A nanobody against a Gloeobacterales transcriptional regulator

The starting design is a nanobody of 121 residues that sits with all three of its CDR loops against a helical surface of a transcriptional regulator from Gloeobacterales. Every structure and every effect on binding described here is computed rather than measured.

The target sequence, which may be one domain of the protein: MPFPRSRSRPPKLRLPLVLNREECEVLGCALEQAIAEAAPGSDELALLYTLLRKTERIGRKFADEATRWGTDDLGDD

The starting nanobody: QVQLQESGGGLVQAGGSLRLSCAASGRIDIIFIMGWYRQAPGKERELVATIGNWGVTKYADSVRGRFTIARDNAKNTVYLQMNSLNPEDTAVYYCNADAVAEGAEGYSEYWGQGTQVTVSS

Predicted structure:
Amino acid sequence: MPFPRSRSRPPKLRLPLVLNREECEVLGCALEQAIAEAAPGSDELALLYTLLRKTERIGRKFADEATRWGTDDLGDD
Amino acid sequence: QVQLQESGGGLVQAGGSLRLSCAASGRIDIIFIMGWYRQAPGKERELVATIGNWGVTKYADSVRGRFTIARDNAKNTVYLQMNSLNPEDTAVYYCNADAVAEGAEGYSEYWGQGTQVTVSS
């Protein structure tokens, strides 16, 4: 019976973040404020852009839902 | 493969106004931030203003209150409204963006070719 290659977990554990519209807008603004203060070319800036890209994808889903069902369907969230 | 195209520069008298535009085109995944830098003869290029997709702006102290940056995300276009211009604003103005080209692994910095703004006294 083969042994597992390693007993440790993969370093790429990823967990979800669930946001409503207001939380997404606040997060996007906060990330952009941090980006404005980060050093050009830094690892911090690259990671902040990675986070902002994920936030933009969530934001697009709110816009897509508004198009499909109108703003009234999304306004209560 | 992102291209920035500027317009709106020219000659204006002191106290006047100009509006610069910059449109991004090409194979674009996302544009994180767009903005304007300027370079006067004999000086280093300096930040004028930036704006992100979520509306966070940054201005140089020398232009605060006179210049307004705005962005149309649907058109990938940034605008710089320049009011109360003075001769010290004379410079080449460059559009700038940090963006991810479609298919790229990370972001790159892109520059326009520049547009001349000349303010006569």

Numbering runs sequentially along each chain and follows no antibody scheme. In CDR1, Asp29 forms a salt bridge with target Arg53, Ile30 lies against target Arg53 and Glu56, and Phe32 covers target Tyr49, Leu52 and Arg53. In CDR2, Asn53, Trp54 and Val56 make backbone hydrogen bonds to target Glu32, and Asn53 and Trp54 also bond to target Glu56. Binder Lys58 reaches the backbone of target Ala36. In CDR3, Asp98 hydrogen-bonds to target Tyr49, while Tyr107 rests on target Leu45, Ala46 and Tyr49. Each mutant is built from, and compared with, the best design so far, called the incumbent.

Ile30Leu/Tyr107Ser is worth a look, because it is predicted to impair binding. The mutant cannot be placed reliably on the target, so only the old contacts guide us. Serine lacks the ring that covers target Leu45, Ala46 and Tyr49, and leucine changes the shape presented to target Arg53 and Glu56. Either could cost packing, and neither is kept.

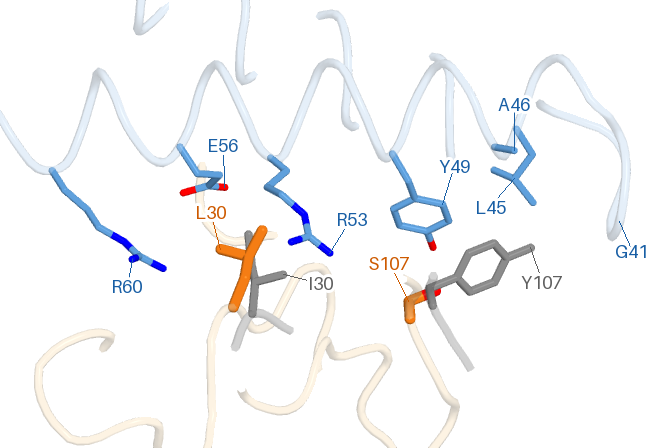
Ile30Leu/Tyr107Ser near target Leu45, Tyr49, Arg53 and Glu56, with old side chains gray, new ones orange and target residues blue. Only one of the repeated predictions is pictured each time, with dashes for its possible hydrogen bonds; the description keeps to bonds found in a majority of the models.

Carrying Lys58Arg, the nanobody is expected to bind about as well as the incumbent. Arginine makes the same hydrogen bond to the backbone of target Ala36, so one long, positively charged donor appears to stand in for another. The starting design stays.

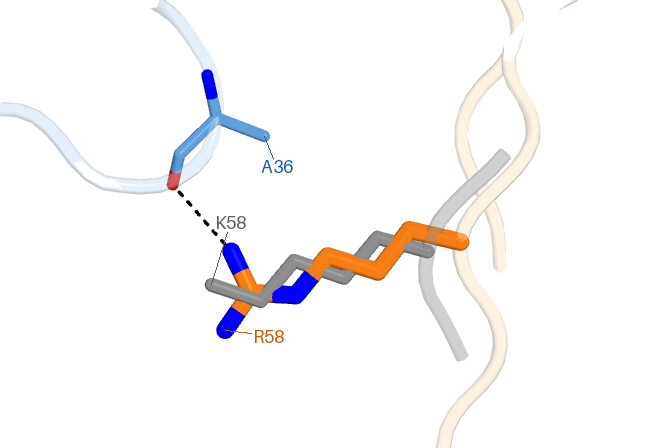
Lys58Arg beside target Ala36.

Predicted binding after Asn53Phe/Tyr107Phe is reduced. No dependable arrangement of the complex emerges. Phenylalanine cannot reproduce the side-chain hydrogen bond from binder Asn53 to target Glu56, and at binder position 107 it keeps the ring but drops the hydroxyl. We cannot divide the cost between them, and both are discarded.

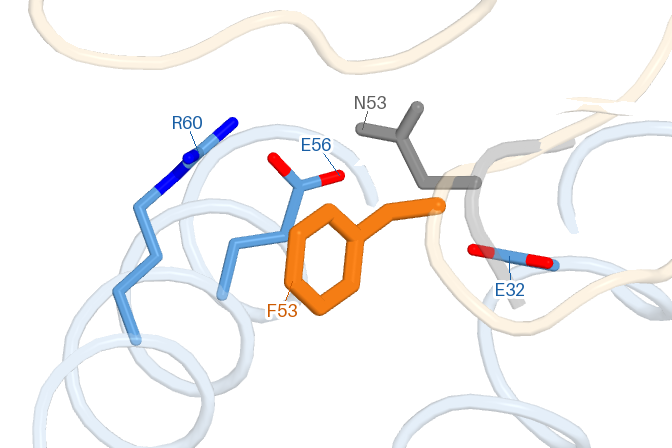
Asn53Phe with target Glu32, Glu56 and Arg60.

Gly52Ala/Lys58Leu deserves attention, because it greatly impairs modelled binding. How this mutant would sit is uncertain. Binder Gly52 only grazes target Glu32, but an added methyl group might crowd the loop there, and leucine has no side-chain donor for target Ala36. The incumbent is unchanged.

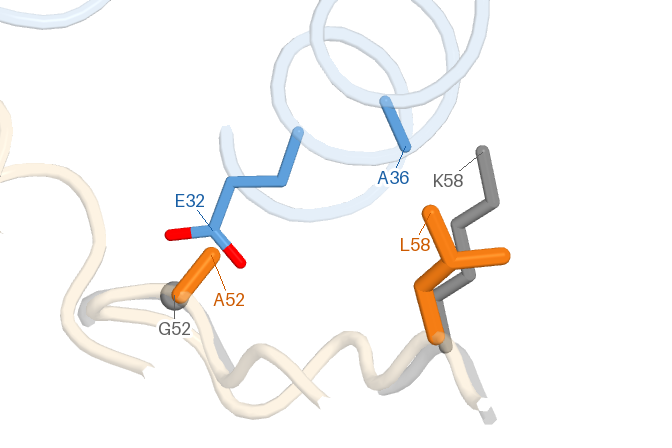
Gly52Ala/Lys58Leu with target Glu32 and Ala36.

Carrying Ile33Trp, the nanobody is predicted to be a stronger binder than the incumbent. Isoleucine hardly reaches target Tyr49, whereas tryptophan lies against target Glu32, Ile35 and Tyr49 and hydrogen-bonds to the tyrosine. The large indole seems to fill unused space while supplying a polar partner.

The effects spread. Binder Asp29 gains a salt bridge and a backbone hydrogen bond to target Arg60, and binder Glu105 gains a backbone hydrogen bond to target Arg53. Meanwhile binder Lys58 and Asp98 let go of target Ala36 and Tyr49, respectively. Even a single mutation must be judged across the whole interface. This mutant becomes the incumbent.

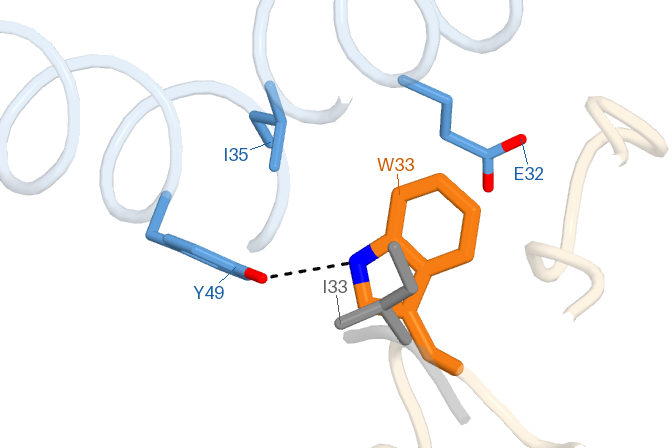
Ile33Trp with target Glu32, Ile35 and Tyr49.

Computed binding after Asp29Thr/Asn53Ala is sharply reduced. In the incumbent, binder Asp29 pairs with target Arg53, Arg57 and Arg60, a positive patch well suited to a carboxylate. Threonine removes that charge, and alanine removes the amide that bonds to target Glu56. Lost charge pairing is a plausible cause, but the mutations come together and yield no trustworthy structure. Neither is retained.

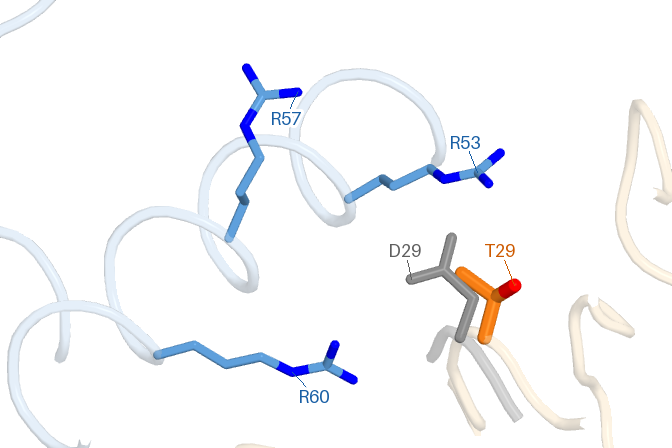
Asp29Thr with target Arg53, Arg57 and Arg60.

Ile30Met/Phe32Met is instructive, because it weakens predicted binding. Binder Met30 touches target Arg57 in place of Glu56, while Met32 meets the same target residues as the phenylalanine does. Binder Asn53 and Trp54 also lose their hydrogen bonds to target Glu56. Flexible chains may support this region less well than a branched residue and a rigid ring. The incumbent stands.

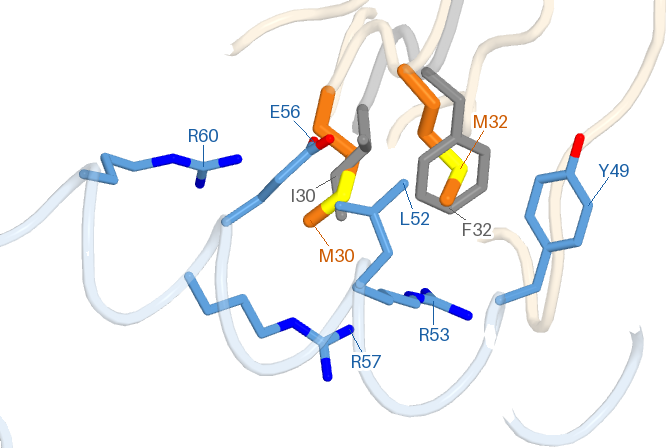
Ile30Met/Phe32Met with target Tyr49, Leu52, Arg53, Glu56 and Arg57.

With Trp54Phe/Val56Phe, the nanobody is expected to bind more strongly than the incumbent. Binder Phe54 stays among target Gly28, Cys29, Thr55 and Glu56, giving up target Glu25 and Gly59 but reaching Leu52. Binder Phe56 extends beyond the valine's reach to target Gln33 and Ala36. Both keep their backbone hydrogen bonds to target Glu32.

The hydrogen bonds from binder positions 53 and 54 to target Glu56 disappear, as does the salt bridge to target Arg57. Better nonpolar packing apparently outweighs these polar losses. The pair goes forward together in the new incumbent.

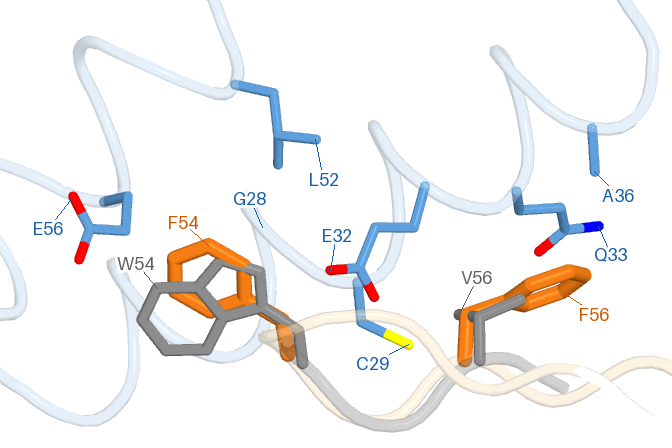
Trp54Phe/Val56Phe with target Gly28, Cys29, Glu32, Gln33, Ala36, Leu52 and Glu56.

Modelled binding after Asn53Ala/Phe54Asp falls steeply. The mutant has no well-defined position on the target. Aspartate would replace a well-packed ring with a negative charge near target Glu32 and Glu56, which is likely unfavorable, although the alanine may contribute too. Both mutations are dropped.

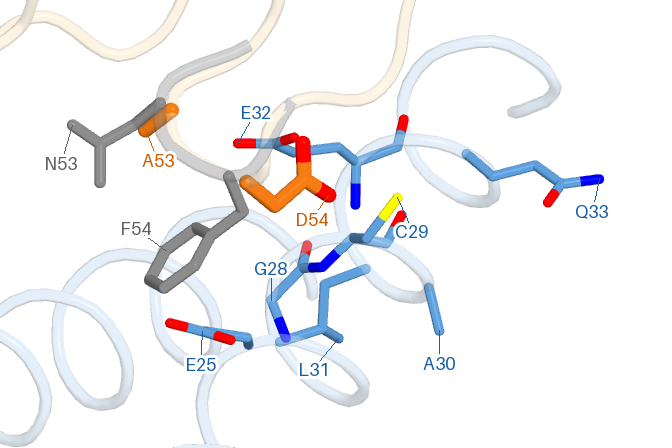
Asn53Ala/Phe54Asp laid onto the earlier design's pose, with target Glu25, Gly28, Cys29 and Glu32.

Phe32Asn/Phe54Ile merits a look, because it is predicted to impair binding severely. Again the geometry is unresolved. One ring is taken from target Tyr49, Leu52 and Arg53, and another from the surface around target Gly28 and Thr55. A small amide and a branched aliphatic chain probably cannot cover the same area. The incumbent remains.

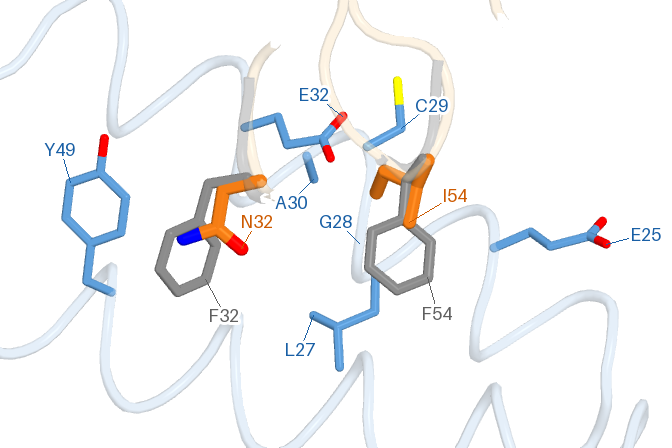
Phe32Asn/Phe54Ile superimposed on the earlier design's pose, with target Gly28, Cys29, Glu32 and Tyr49.

Carrying Ile30Val/Phe56Val, the nanobody is computed to be a weaker binder than the incumbent. Binder Val30 still touches target Glu56, but Val56 falls short of target Ala36. Binder Phe54 picks up target Glu25, evidently without making up the difference. The contacts point toward lost reach at position 56, though this pair does not isolate it. Neither mutation is adopted.

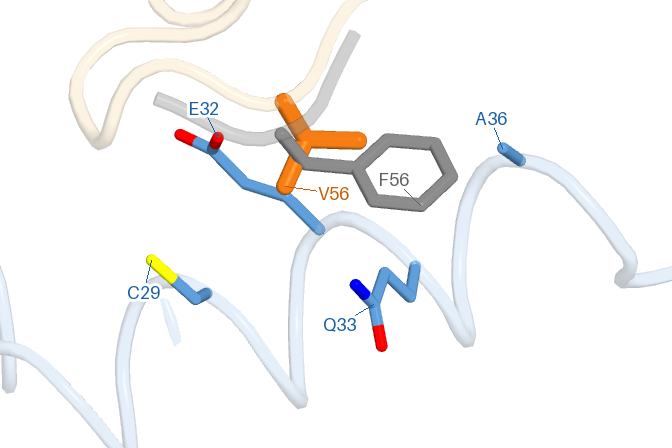
Phe56Val with target Cys29, Glu32, Gln33 and Ala36.

Predicted binding after Phe32Trp/Ala101Pro is improved. Binder Trp32 keeps target Tyr49, Leu52 and Arg53 and adds Glu56, while binder Phe54 slips away from target Cys24. Binder position 101 makes no lasting contact as either alanine or proline. The broader ring is the visible explanation, but proline could help by stiffening CDR3. Both enter the new incumbent.

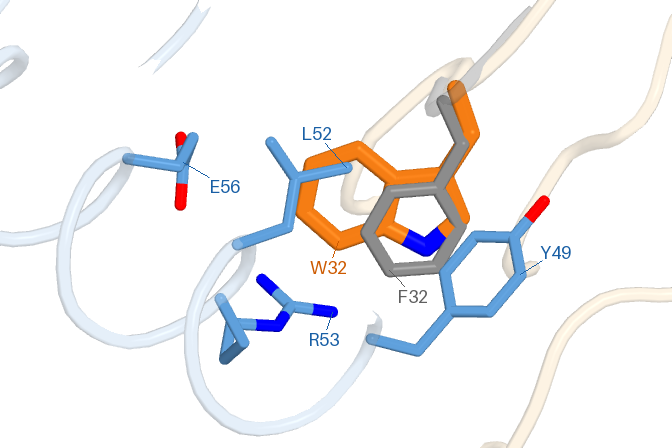
Phe32Trp with target Tyr49, Leu52, Arg53 and Glu56.

Trp32Phe/Val100Leu is worth examining, because it lowers computed binding. The smaller ring loses target Glu56, although binder Leu100 now settles against target Arg53 and binder Phe54 regains target Cys24. Since Pro101 is still present, the result supports a role for the tryptophan itself, with the caveat that the leucine could carry its own cost. The incumbent holds.

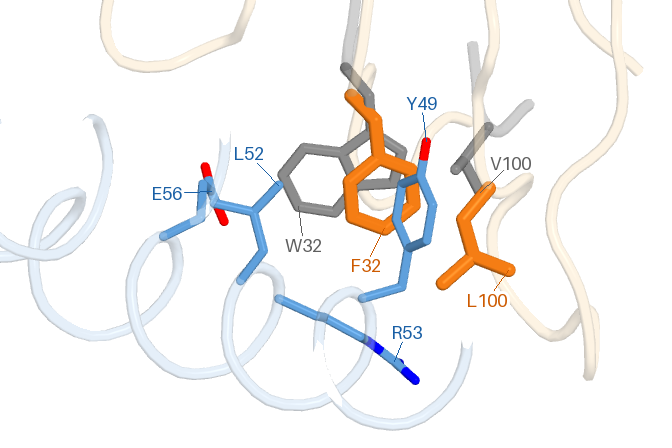
Trp32Phe/Val100Leu with target Tyr49, Leu52, Arg53 and Glu56.

Carrying Phe56Val alone, the nanobody is predicted to be a far weaker binder than the incumbent. The ring that lies along target Glu32, Gln33 and Ala36 is gone, and the complex can no longer be modelled with assurance. This isolates the value of binder Phe56, which stays. The contacts do not explain why the penalty exceeds that of Ile30Val/Phe56Val in the previous incumbent.

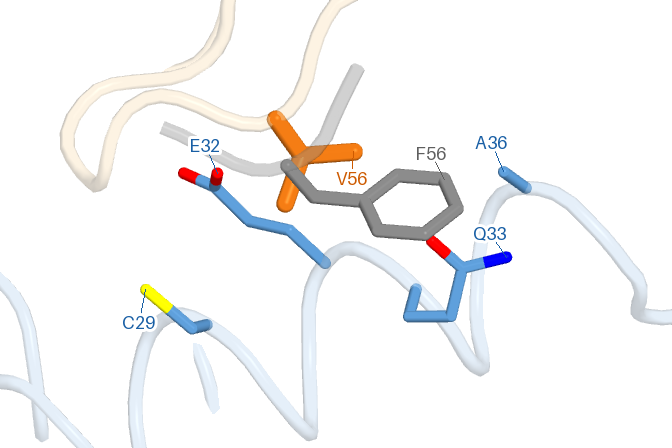
Phe56Val beside target Cys29, Glu32, Gln33 and Ala36.

Expected binding after Phe56Leu is reduced. Leucine preserves the backbone hydrogen bond to target Glu32 and touches target Cys29 and Gln33, but misses Ala36. Binder Phe54 also loses target Cys29. Hydrophobic character alone seems insufficient here, and the length and flat face of the ring probably matter. Phenylalanine is retained.

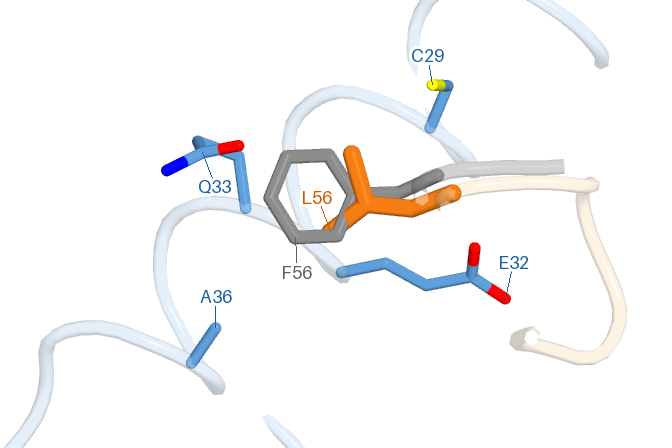
Phe56Leu with target Cys29, Glu32, Gln33 and Ala36.

Trp32Ile repays a look, because it greatly weakens predicted binding. Isoleucine holds only target Tyr49, abandoning Leu52, Arg53 and Glu56. Elsewhere, binder Asp29 regains target Arg57, and binder Val100 and Glu105 engage target Arg53. These scattered gains apparently cannot replace a broad aromatic surface in the middle of the site, so Trp32 stays.

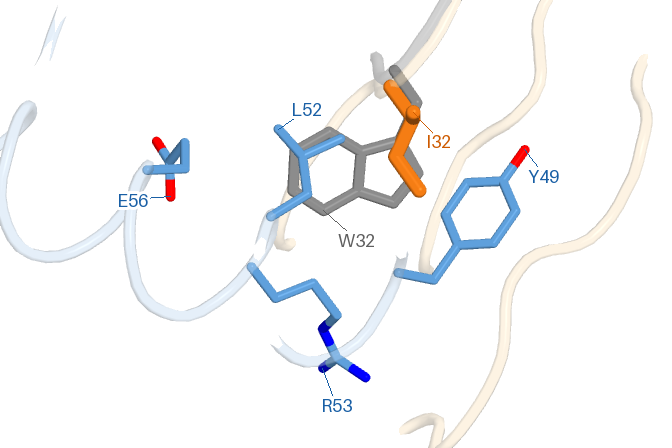
Trp32Ile with target Tyr49, Leu52, Arg53 and Glu56.

With Phe56Ile/Tyr107Thr, the nanobody is modelled as a much weaker binder than the incumbent. Binder Ile56 touches target Cys29 and Glu32 but reaches neither Gln33 nor Ala36, and binder Thr107 loses the tyrosine's contact with target Tyr49. Each mutation swaps a ring for a short, branched side chain, and both may share in the loss. Neither is kept.

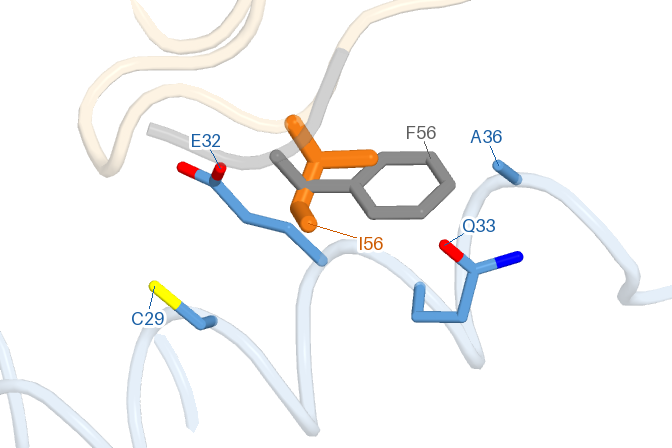
Phe56Ile with target Cys29, Glu32, Gln33 and Ala36.

The best design overall therefore carries Phe32Trp/Ile33Trp/Trp54Phe/Val56Phe/Ala101Pro. It is predicted to bind far better than the starting nanobody, and its interface is modelled with confidence.

The final sequence: QVQLQESGGGLVQAGGSLRLSCAASGRIDIIWWMGWYRQAPGKERELVATIGNFGFTKYADSVRGRFTIARDNAKNTVYLQMNSLNPEDTAVYYCNADAVPEGAEGYSEYWGQGTQVTVSS

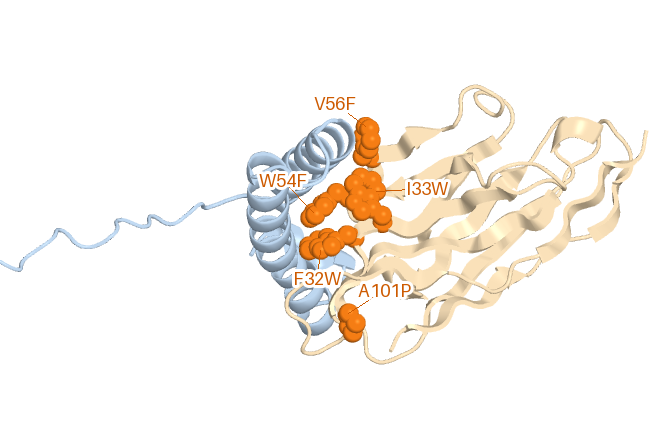
The whole final complex, with the target pale blue, the binder pale orange and the side chains that differ from the start shown as orange spheres.

What the predictions favor against this target is a group of aromatic side chains, each sized to its place. Binder position 32 does best with tryptophan spread over target Tyr49, Leu52, Arg53 and Glu56. Position 33 benefits from a tryptophan that reaches target Ile35 and hydrogen-bonds to Tyr49. Position 56 prefers phenylalanine extending to target Ala36. Position 54 works with a ring, although the advantage of phenylalanine over tryptophan there is never isolated, and neither is that of Pro101.

Around these rings, the favored designs keep binder Asp29 facing the target's arginines, the CDR2 backbone bonded to target Glu32, binder Ile30 against target Glu56 and binder Tyr107 on target Tyr49, though those side chains are tested only in paired mutations. Hydrogen bonds to target Glu56 and Ala36 appear tradable for better packing. The predictions argue most clearly against smaller aliphatic residues at binder positions 32 and 56 and, less directly, against removing the negative charge at position 29 or placing one at position 54, beside the target's glutamates.